# Tuning an antibody against a bacterial Tudor domain

The target is a bacterial hypervirulence associated protein containing a Tudor domain, and the sequence here may be just one domain of it. The site spans several strands, their neighboring loops and a short helical stretch.

Target sequence: MNQYVEWNYGGGTAKGQIKESYKEKVTKTIKGNDVTRNASDDEPAYYIEQEDGDHVLKSESELKDA

Starting antibody Fv: VH: QVQLVQSGAEVKKPGSSVKVSCKASGGTFKRYYISWVRQAPGQGLEWMGGINPLRGKINYAQKFQGRVTITADESTSTAYMELSSLRSEDTAVYYCARWAKDIDGEIFWGQGTLVTVSS VL: DIQMTQSPSSLSASVGDRVTITCRASQSDYTSVNWYQQKPGKAPKLLIYATSNLKSGVPSRFSGSGSGTDFTLTISSLQPEDFATYYCQQAFGATETFGQGTKVEIK

Backbone model:
Amino acid sequence: MNQYVEWNYGGGTAKGQIKESYKEKVTKTIKGNDVTRNASDDEPAYYIEQEDGDHVLKSESELKDA
Amino acid sequence: QVQLVQSGAEVKKPGSSVKVSCKASGGTFKRYYISWVRQAPGQGLEWMGGINPLRGKINYAQKFQGRVTITADESTSTAYMELSSLRSEDTAVYYCARWAKDIDGEIFWGQGTLVTVSS
Amino acid sequence: DIQMTQSPSSLSASVGDRVTITCRASQSDYTSVNWYQQKPGKAPKLLIYATSNLKSGVPSRFSGSGSGTDFTLTISSLQPEDFATYYCQQAFGATETFGQGTKVEIK
């Protein structure tokens, strides 16, 4: 899982660059909201930065290869 | 304080059209995907379509293809859903919902618009 | 179109009971399922996002699990305020699909 990934938000798509990875439960505060992923070795979670500087937290299965 | 405010209730005759508006406040309008979902009395939720304002890409549920038109006006931060050739089974509450691209769980629903189709 | 089949369509349970609601997708390539609670006259409220993640402010008695085509919402100890209809949802590519709903009645 290297550089750029895409994900859906409703019927829309967004993309960003992976900055951190996790293999256990992780919570990040994003724009005042706690966002959690129940990560594991089989389902890692990624902290991703978009071009505008916004961040998301996504599990591997929610992402498409770039 | 994100809000979606929809236009008011309407009573329509069969064969006519209705256009429901959904005005968004808070956040950048182009960064949000807008979905339209309806619910007939006593029934479940039914997705009709949605729009990505940034690219103008529009997706419709197959059931409504040809009868529904979804548009957006960036200058007023307003999305529209127009349903044509109305029939009695189109009587429902119509919701708009806004999805954020950067925060899961950040989905905001409009208050709903009751459209009643009767002769 | 993608179908989401919920089971059961309704149930009655007592306060304190464990309640389980299932949702099955017609295709195995779904990546996430959301769960909503809806009370009469109100818009749906998100409970669980991306299959297993609890939305902030939602009581911890709610949990989600699943993979592939089979997904589950569990209420570990039913409370009086949990009387509502519950929906699963899949957003797949350019479309979205809701399950038909499960009405939970407190008895």
């Amino acid at each position: 899982m290297n550089q750029y990934v895409e994900w859906n938000y409703g019927g829309g798509t967004a993309k960003g660059q992976i900055k951190e990875s996790y293999k256990e439960k992780v919570t990040k505060t994003i724009k005042g909201n706690d966002v959690t992923r129940n990560a594991s070795d089989d389902e890692p979670a990624y902290y991703i930065e978009q071009e505008d500087g916004d961040h998301v937290l996504k599990s591997e299965s929610e992402l498409k290869d770039a | 304080q994100v809000q979606l405010v929809q236009s008011g209730a309407e009573v329509k005759k069969p064969g006519s059209s209705v256009k429901v508006s959904c005005k968004a406040s808070g956040g950048t309008f182009k960064r949000y995907y807008i979905s339209w979902v309806r619910q007939a009395p006593g029934q479940g939720l039914e997705w009709m379509g949605g729009i990505n304002p940034l690219r103008g890409k529009i997706n419709y549920a197959q059931k409504f293809q040809g009868r529904v038109t979804i548009t957006a006006d960036e200058s007023t931060s307003t999305a529209y859903m127009e349903l044509s050739s109305l029939r009695s089974e189109d009587t429902a509450v119509y919701y708009c919902a806004r999805w954020a691209k950067d925060i899961d769980g950040e989905i905001f629903w409009g208050q709903g618009t009751l459209v009643t189709v009767s002769s | 179109d993608i179908q989401m089949t919920q089971s059961p369509s309704s149930l009655s349970a007592s306060v304190g009971d464990r309640v389980t609601i299932t949702c099955r997708a017609s295709q195995s390539d779904y990546t996430s399922v959301n769960w909503y609670q809806q009370k009469p006259g109100k818009a749906p409220k998100l409970l669980i996002y991306a299959t297993s993640n609890l939305k902030s402010g939602v009581p911890s008695r709610f949990s989600g699990s699943g993979s592939g085509t089979d997904f589950t919402l569990t209420i570990s100890s039913l409370q009086p305020e949990d009387f509502a209809t519950y929906y699963c949802q899949q957003a797949f590519g350019a479309t979205e699909t809701f399950g038909q709903g499960t009405k939970v009645e407190i008895k």

Every structure and binding change here comes from computation, not measurement. H: and L: mark the antibody's heavy and light chains, numbered sequentially, and unprefixed residues belong to the target. Each design mutates the best so far, the incumbent, and is compared with it.

## 1. Heavy-chain loops

H:p.Arg31Lys/p.Ile103Val/p.Asp104Pro alters CDR-H1 and CDR-H3. The starting antibody has no reliable placement on the target, so the old contacts are unknown.

These mutations are predicted to disfavor binding. The new placement is also uncertain, leaving no contacts to explain why. The start remains the incumbent.

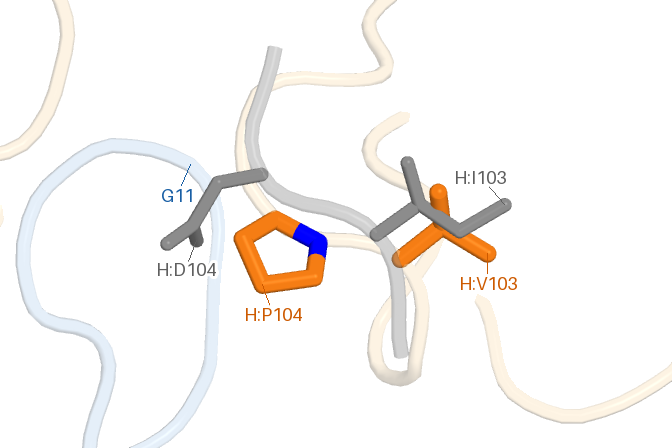
Overlay of H:p.Ile103Val/p.Asp104Pro near Gly11, with old side chains gray, new ones orange and target residues blue. These views use one predicted model apiece and draw its polar contacts as dashes; the discussion ignores those that don't recur across predictions.

## 2. Both chains

H:p.Phe29Asp and L:p.Asn53Val/p.Ala91Thr change CDR-H1, CDR-L2 and CDR-L3, again with no known contacts.

With these in the binder, predicted affinity rises sharply, and this becomes the incumbent. A defined pose emerges: L:Val53 rests against Arg37, while L:Thr91 meets Gly10 and hydrogen-bonds through its backbone to Asn8. H:Asp29 finds no consistent partner. The light-chain contacts may help seat the antibody, but no mutation can be credited alone.

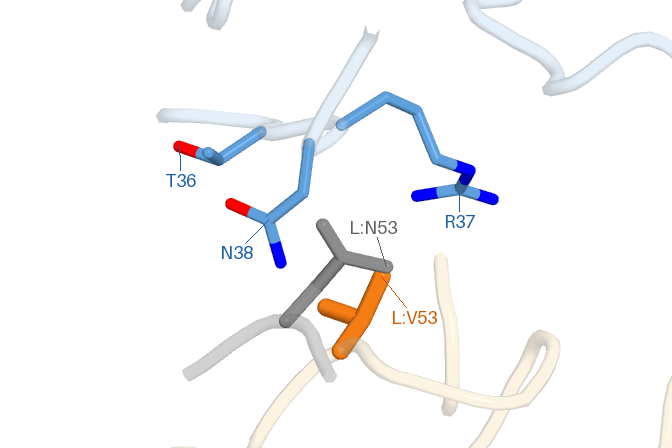
L:p.Asn53Val beside Thr36, Arg37 and Asn38.

## 3. Light position 52

L:p.Ser52Asp replaces a CDR-L2 serine whose backbone hydrogen-bonds to Asn38.

Introduced into this binder, it is a predicted improvement and is carried forward. Aspartate keeps that bond and adds side-chain hydrogen bonding and packing with Asn38, although L:Val53 leaves Arg37. A carboxylate is a good acceptor for an asparagine amide, which plausibly explains the gain.

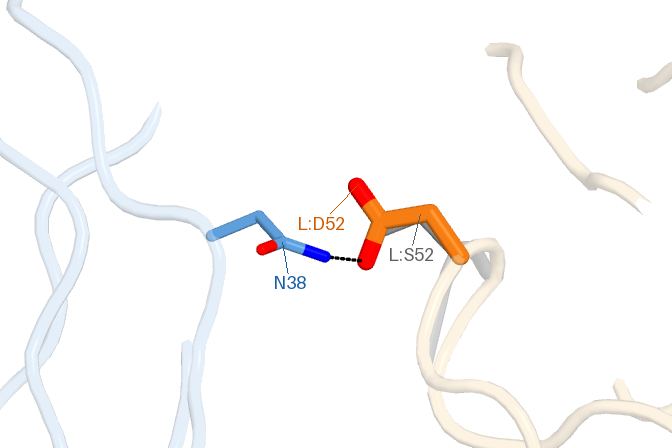
L:p.Ser52Asp next to Asn38.

## 4. An isoleucine and two arginines

H:p.Asp104Ile joins L:p.Tyr49Arg/p.Gly93Arg. H:Asp104 lies against Val35 and forms salt bridges with Arg37 and Lys58. Framework residue L:Tyr49 grazes Arg37, and the backbone of L:Gly93, in CDR-L3, bonds to Asn8.

The predicted binding call is a large loss, and no dependable pose remains. Removing an acid while adding positive charge near a basic patch is a likely cause.

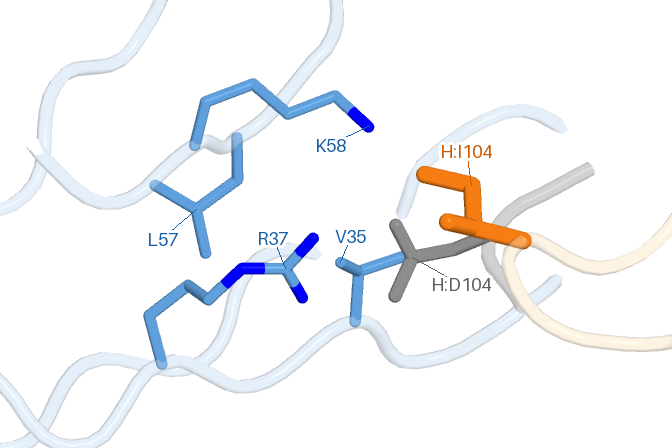
Overlay of H:p.Asp104Ile with Val35, Arg37, Leu57 and Lys58.

## 5. Aromatic positions

H:p.Trp99Asp comes with L:p.Thr51Ala/p.Phe92Tyr. H:Trp99, in CDR-H3, covers Tyr9 and Gly10, L:Phe92 touches Leu63 and Lys64, and L:Thr51 has no regular partner.

Together they have a neutral influence on predicted binding, so the incumbent stays. The pose shifts, with neither H:Asp99 nor L:Ala51 engaged. L:Tyr92 packs and backbone-bonds to Asn8. H:Tyr33 loses packing around Tyr9, but H:Arg31 and H:Asn52 reach that ring, perhaps compensating.

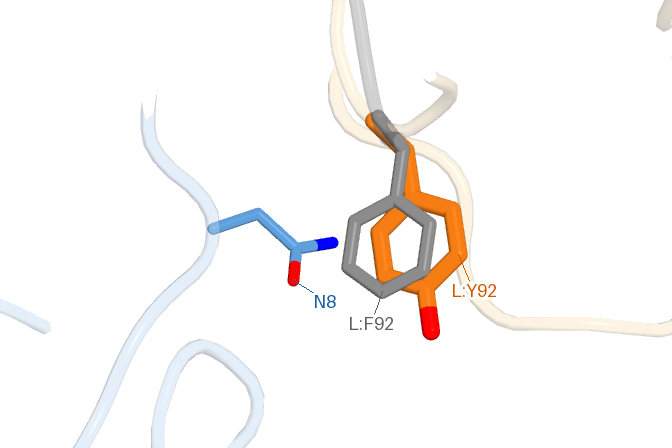
Overlay of L:p.Phe92Tyr near Asn8.

## 6. Heavy position 104

H:p.Asp104Pro, now alone, replaces the aspartate that touches Val35 and pairs with Arg37 and Lys58.

With proline here, predicted affinity falls steeply. It packs against Val35 and Arg37, and its neighbors gain contacts, but the salt bridges vanish and L:Ser32 leaves Glu62. Packing apparently cannot replace charge pairing, though proline may also distort the loop.

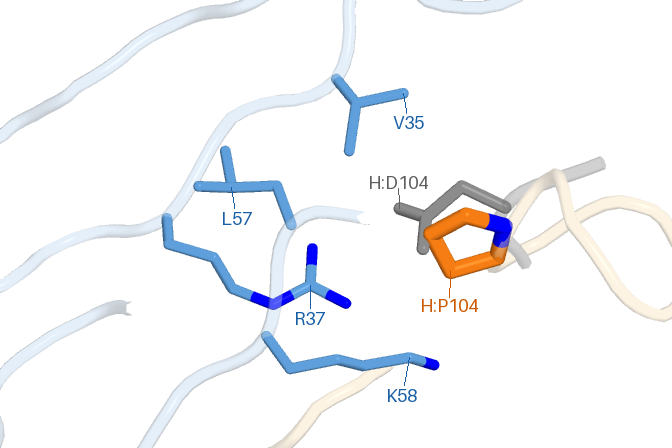
H:p.Asp104Pro among Val35, Arg37, Leu57 and Lys58.

## 7. Two asparagines and a serine

H:p.Asp104Asn accompanies L:p.Thr31Ser/p.Gly93Asn. Besides the salt-bridging aspartate, these replace L:Thr31, which brushes Ser61 from CDR-L1, and the glycine bonded to Asn8.

The combination is a major predicted setback. H:Asn104 hydrogen-bonds to Lys58 but cannot form salt bridges. L:Ser31 still brushes Ser61, and L:Asn93 loses the Asn8 bond. The missing charge and the larger residue at L:93 could both contribute.

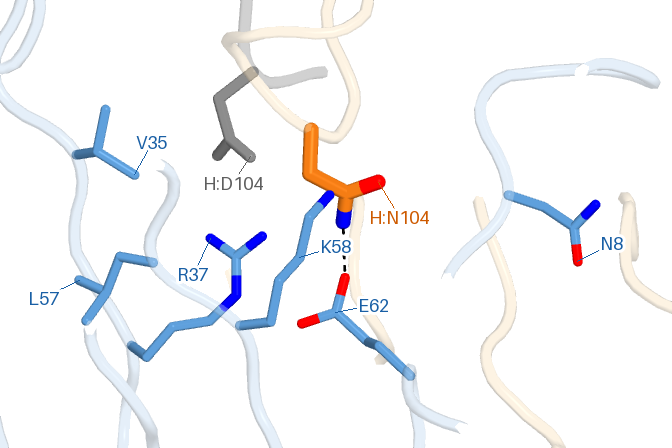
H:p.Asp104Asn with Val35, Arg37, Lys58 and Glu62.

## 8. Light position 32

L:p.Ser32Gly removes a small CDR-L1 side chain that sits against Glu62.

The computed verdict is a large loss. Glycine only skims Ser61, and L:Phe92 slips off Lys64. Serine probably supports this edge of the interface, both by meeting Glu62 and by keeping the loop less flexible.

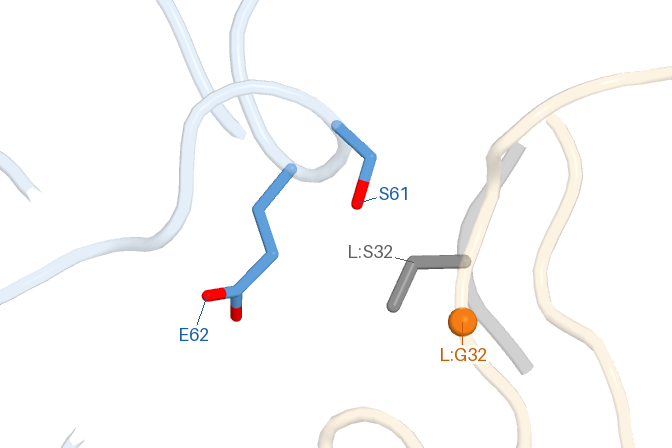
L:p.Ser32Gly beside Ser61 and Glu62.

## 9. Both third loops

H:p.Trp99Asp/p.Asp104Pro and L:p.Phe92Gly replace the residues contacting Tyr9 and Gly10, the Arg37–Lys58 patch, and Leu63 and Lys64, respectively.

These mutations are predicted to strongly disfavor binding, and the antibody has no trustworthy placement. The proline was costly by itself in design 6, and stripping two aromatic rings may compound the damage.

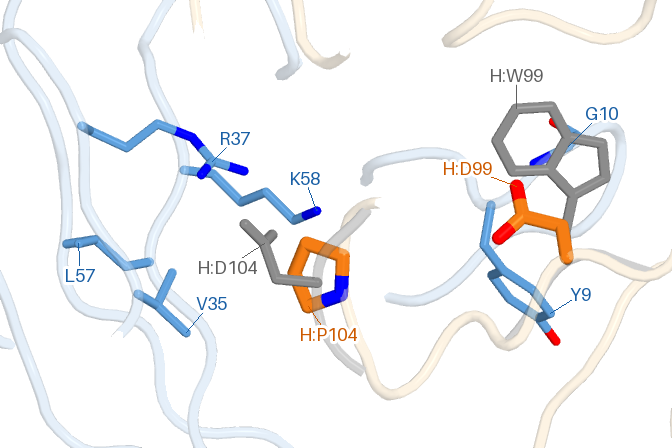
Overlay of H:p.Trp99Asp/p.Asp104Pro with Tyr9, Gly10, Arg37 and Lys58.

## 10. Three charged residues

H:p.Arg31Lys/p.Lys101Met joins L:p.Glu96Ile. H:Arg31 pairs with the target's Asp52 and Asp54, uncomfortably near its Lys31. H:Lys101 lies on Tyr9 and Ala14, while L:Glu96 touches Gly10 and bonds to the Gly11 backbone.

With this set, predicted affinity rises, giving a new incumbent. H:Lys31 keeps arginine's charge interactions and adds a hydrogen bond to Gln50. H:Met101 packs against Tyr9, L:Ile96 against Gly10, and H:Asp29 now pairs with the target's Lys31. H:Tyr33 and H:Trp99 leave Tyr9. Nonpolar side chains may suit this uncharged loop, but the individual contributions are unresolved.

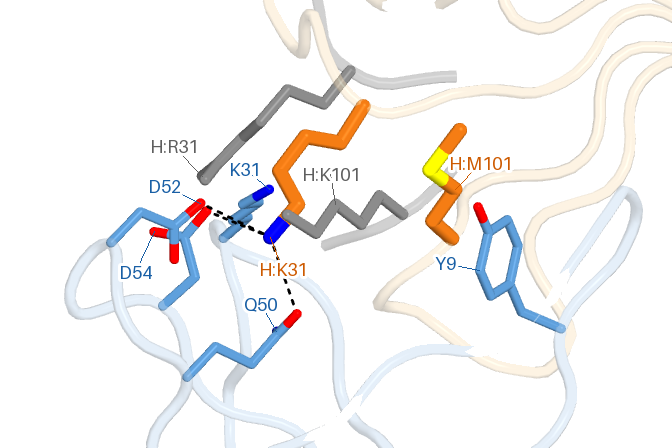
Overlay of H:p.Arg31Lys/p.Lys101Met with the target's Tyr9, Lys31, Gln50, Asp52 and Asp54.

## 11. Across the light chain

Next is L:p.Thr31Asp/p.Tyr49His/p.Ile96Ala. In the current incumbent, L:Thr31 and L:Tyr49 hydrogen-bond to the backbones of Ser61 and Thr36, respectively, and L:Ile96 touches Gly10.

This is a predicted setback. Both bonds disappear, though L:Ala96 still reaches Gly10. The pose moves, breaking the H:Asp29 salt bridge. New heavy-chain bonds to Gly10 and Gly11 seem insufficient compensation.

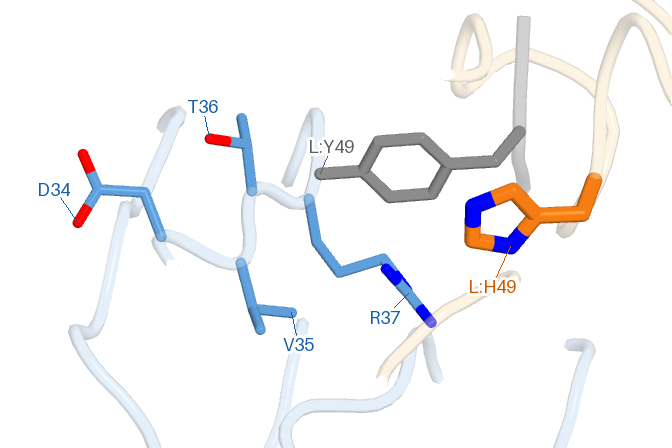
L:p.Tyr49His near Asp34, Val35, Thr36 and Arg37.

## 12. Light positions 49, 50 and 93

L:p.Tyr49Phe/p.Ala50Val/p.Gly93Asp changes the tyrosine bonded to Thr36, a CDR-L2 alanine against Arg37, and a glycine whose backbone now bonds to Asn8 and Gly12.

The modelled call is a large loss. L:Phe49, lacking the hydroxyl, loses the Thr36 bond. L:Val50 meets Glu62 instead of Arg37, and L:Asp93 merely grazes Asn8. A side chain at L:93 may obstruct close backbone pairing, though it is not tested alone.

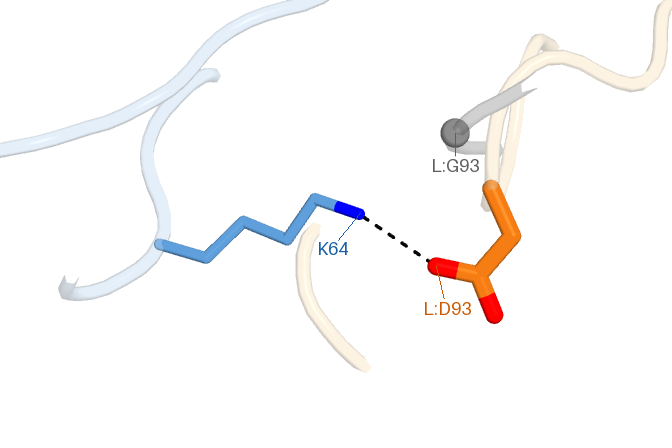
Overlay of L:p.Gly93Asp near Lys64.

## 13. Light positions 50, 52 and 91

L:p.Ala50Asp/p.Asp52Asn/p.Thr91Asn replaces residues that contact Arg37, Asn38 and Tyr9, respectively.

The trio is predicted to disfavor binding. L:Asp50 gains a salt bridge to Arg37 and a bond to Ser59, but sits near the like-charged Glu62. L:Asn52 keeps its hydrogen bonds without the packing, L:Asn91 disengages, and L:Gly93 loses Gly12. Repulsion and lost contacts may outweigh the new pairing.

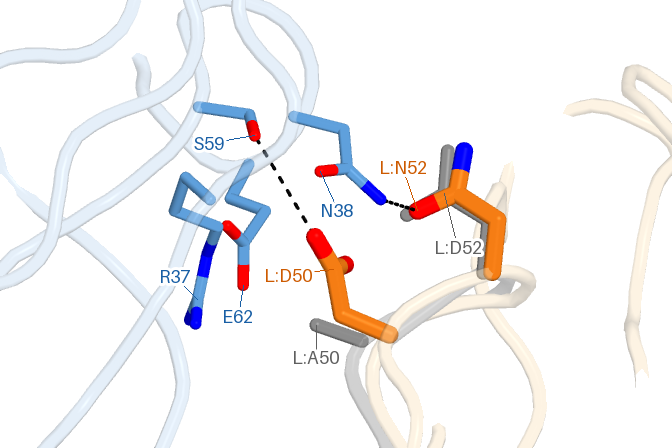
L:p.Ala50Asp/p.Asp52Asn with Arg37, Asn38, Ser59 and Glu62.

## 14. Light position 91

L:p.Thr91Tyr enlarges a residue resting against Tyr9.

With tyrosine here, predicted affinity holds about level, and the incumbent stays. The ring spreads over Asn8, Tyr9 and Gly10. There appears to be room, but the contacts do not explain why broader coverage brings no gain.

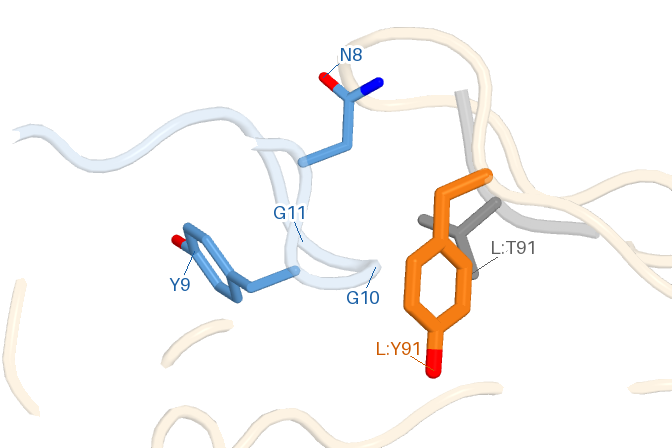
L:p.Thr91Tyr against Asn8, Tyr9, Gly10 and Gly11.

## 15. A tyrosine and two aspartates

H:p.Tyr33Ser/p.Asp104Asn comes with L:p.Asp52Ser. H:Tyr33 covers Gly10 and Gly11 from CDR-H1, H:Asp104 pairs with Arg37 and Lys58, and L:Asp52 holds Asn38.

In this binder, the set is a severe predicted setback. H:Ser33 bonds to the Tyr9 and Gly10 backbones, H:Asn104 trades salt bridges for hydrogen bonds, and L:Ser52 keeps its Asn38 bonds but loses packing. As in design 7, neutral hydrogen bonds seem a poor substitute for charge at H:104, although the other mutations may share the cost.

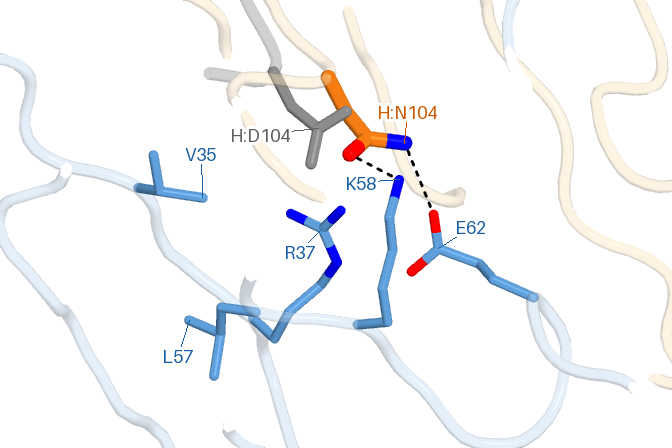
H:p.Asp104Asn with Val35, Arg37, Leu57, Lys58 and Glu62.

## What this target wants

Design 10 is the overall best, with a confidently modelled interface and far better predicted binding than the start. It carries H:p.Phe29Asp/p.Arg31Lys/p.Lys101Met and L:p.Ser52Asp/p.Asn53Val/p.Ala91Thr/p.Glu96Ile.

Final sequences: VH: QVQLVQSGAEVKKPGSSVKVSCKASGGTDKKYYISWVRQAPGQGLEWMGGINPLRGKINYAQKFQGRVTITADESTSTAYMELSSLRSEDTAVYYCARWAMDIDGEIFWGQGTLVTVSS VL: DIQMTQSPSSLSASVGDRVTITCRASQSDYTSVNWYQQKPGKAPKLLIYATDVLKSGVPSRFSGSGSGTDFTLTISSLQPEDFATYYCQQTFGATITFGQGTKVEIK

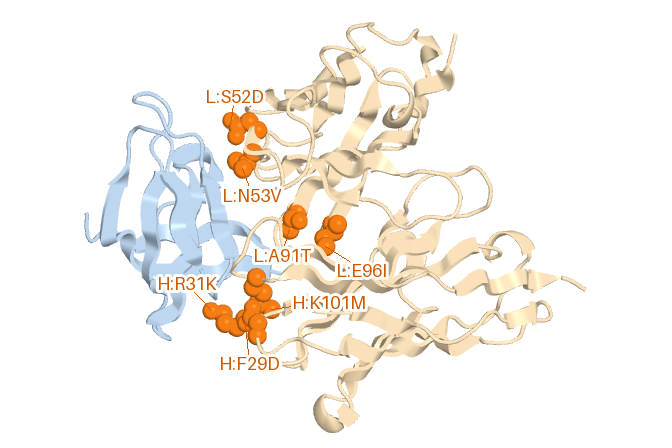
The final complex, with the target pale blue, the binder pale orange and side chains that differ from the start as orange spheres.

The predictions most clearly favor aspartate at H:104 facing Arg37 and Lys58, aspartate at L:52 beside Asn38, and serine over glycine at L:32 against Glu62. Each has support from a single-mutation design.

Less directly, they favor matched charges elsewhere: H:Asp29 and H:Asp102 for the target's Lys31, and H:Lys31 for its Asp52 and Asp54. The Tyr9–Gly11 stretch suits uncharged packing from H:Tyr33, H:Met101 and L:Ile96, with threonine or tyrosine at L:91. L:Thr31, L:Tyr49 and L:Gly93 supply hydrogen bonds to the target's backbone.

The predictions argue against neutralizing H:104 and, more tentatively, against adding a side chain at L:93, dropping the L:Tyr49 hydroxyl, or placing an acid at L:50 near Glu62.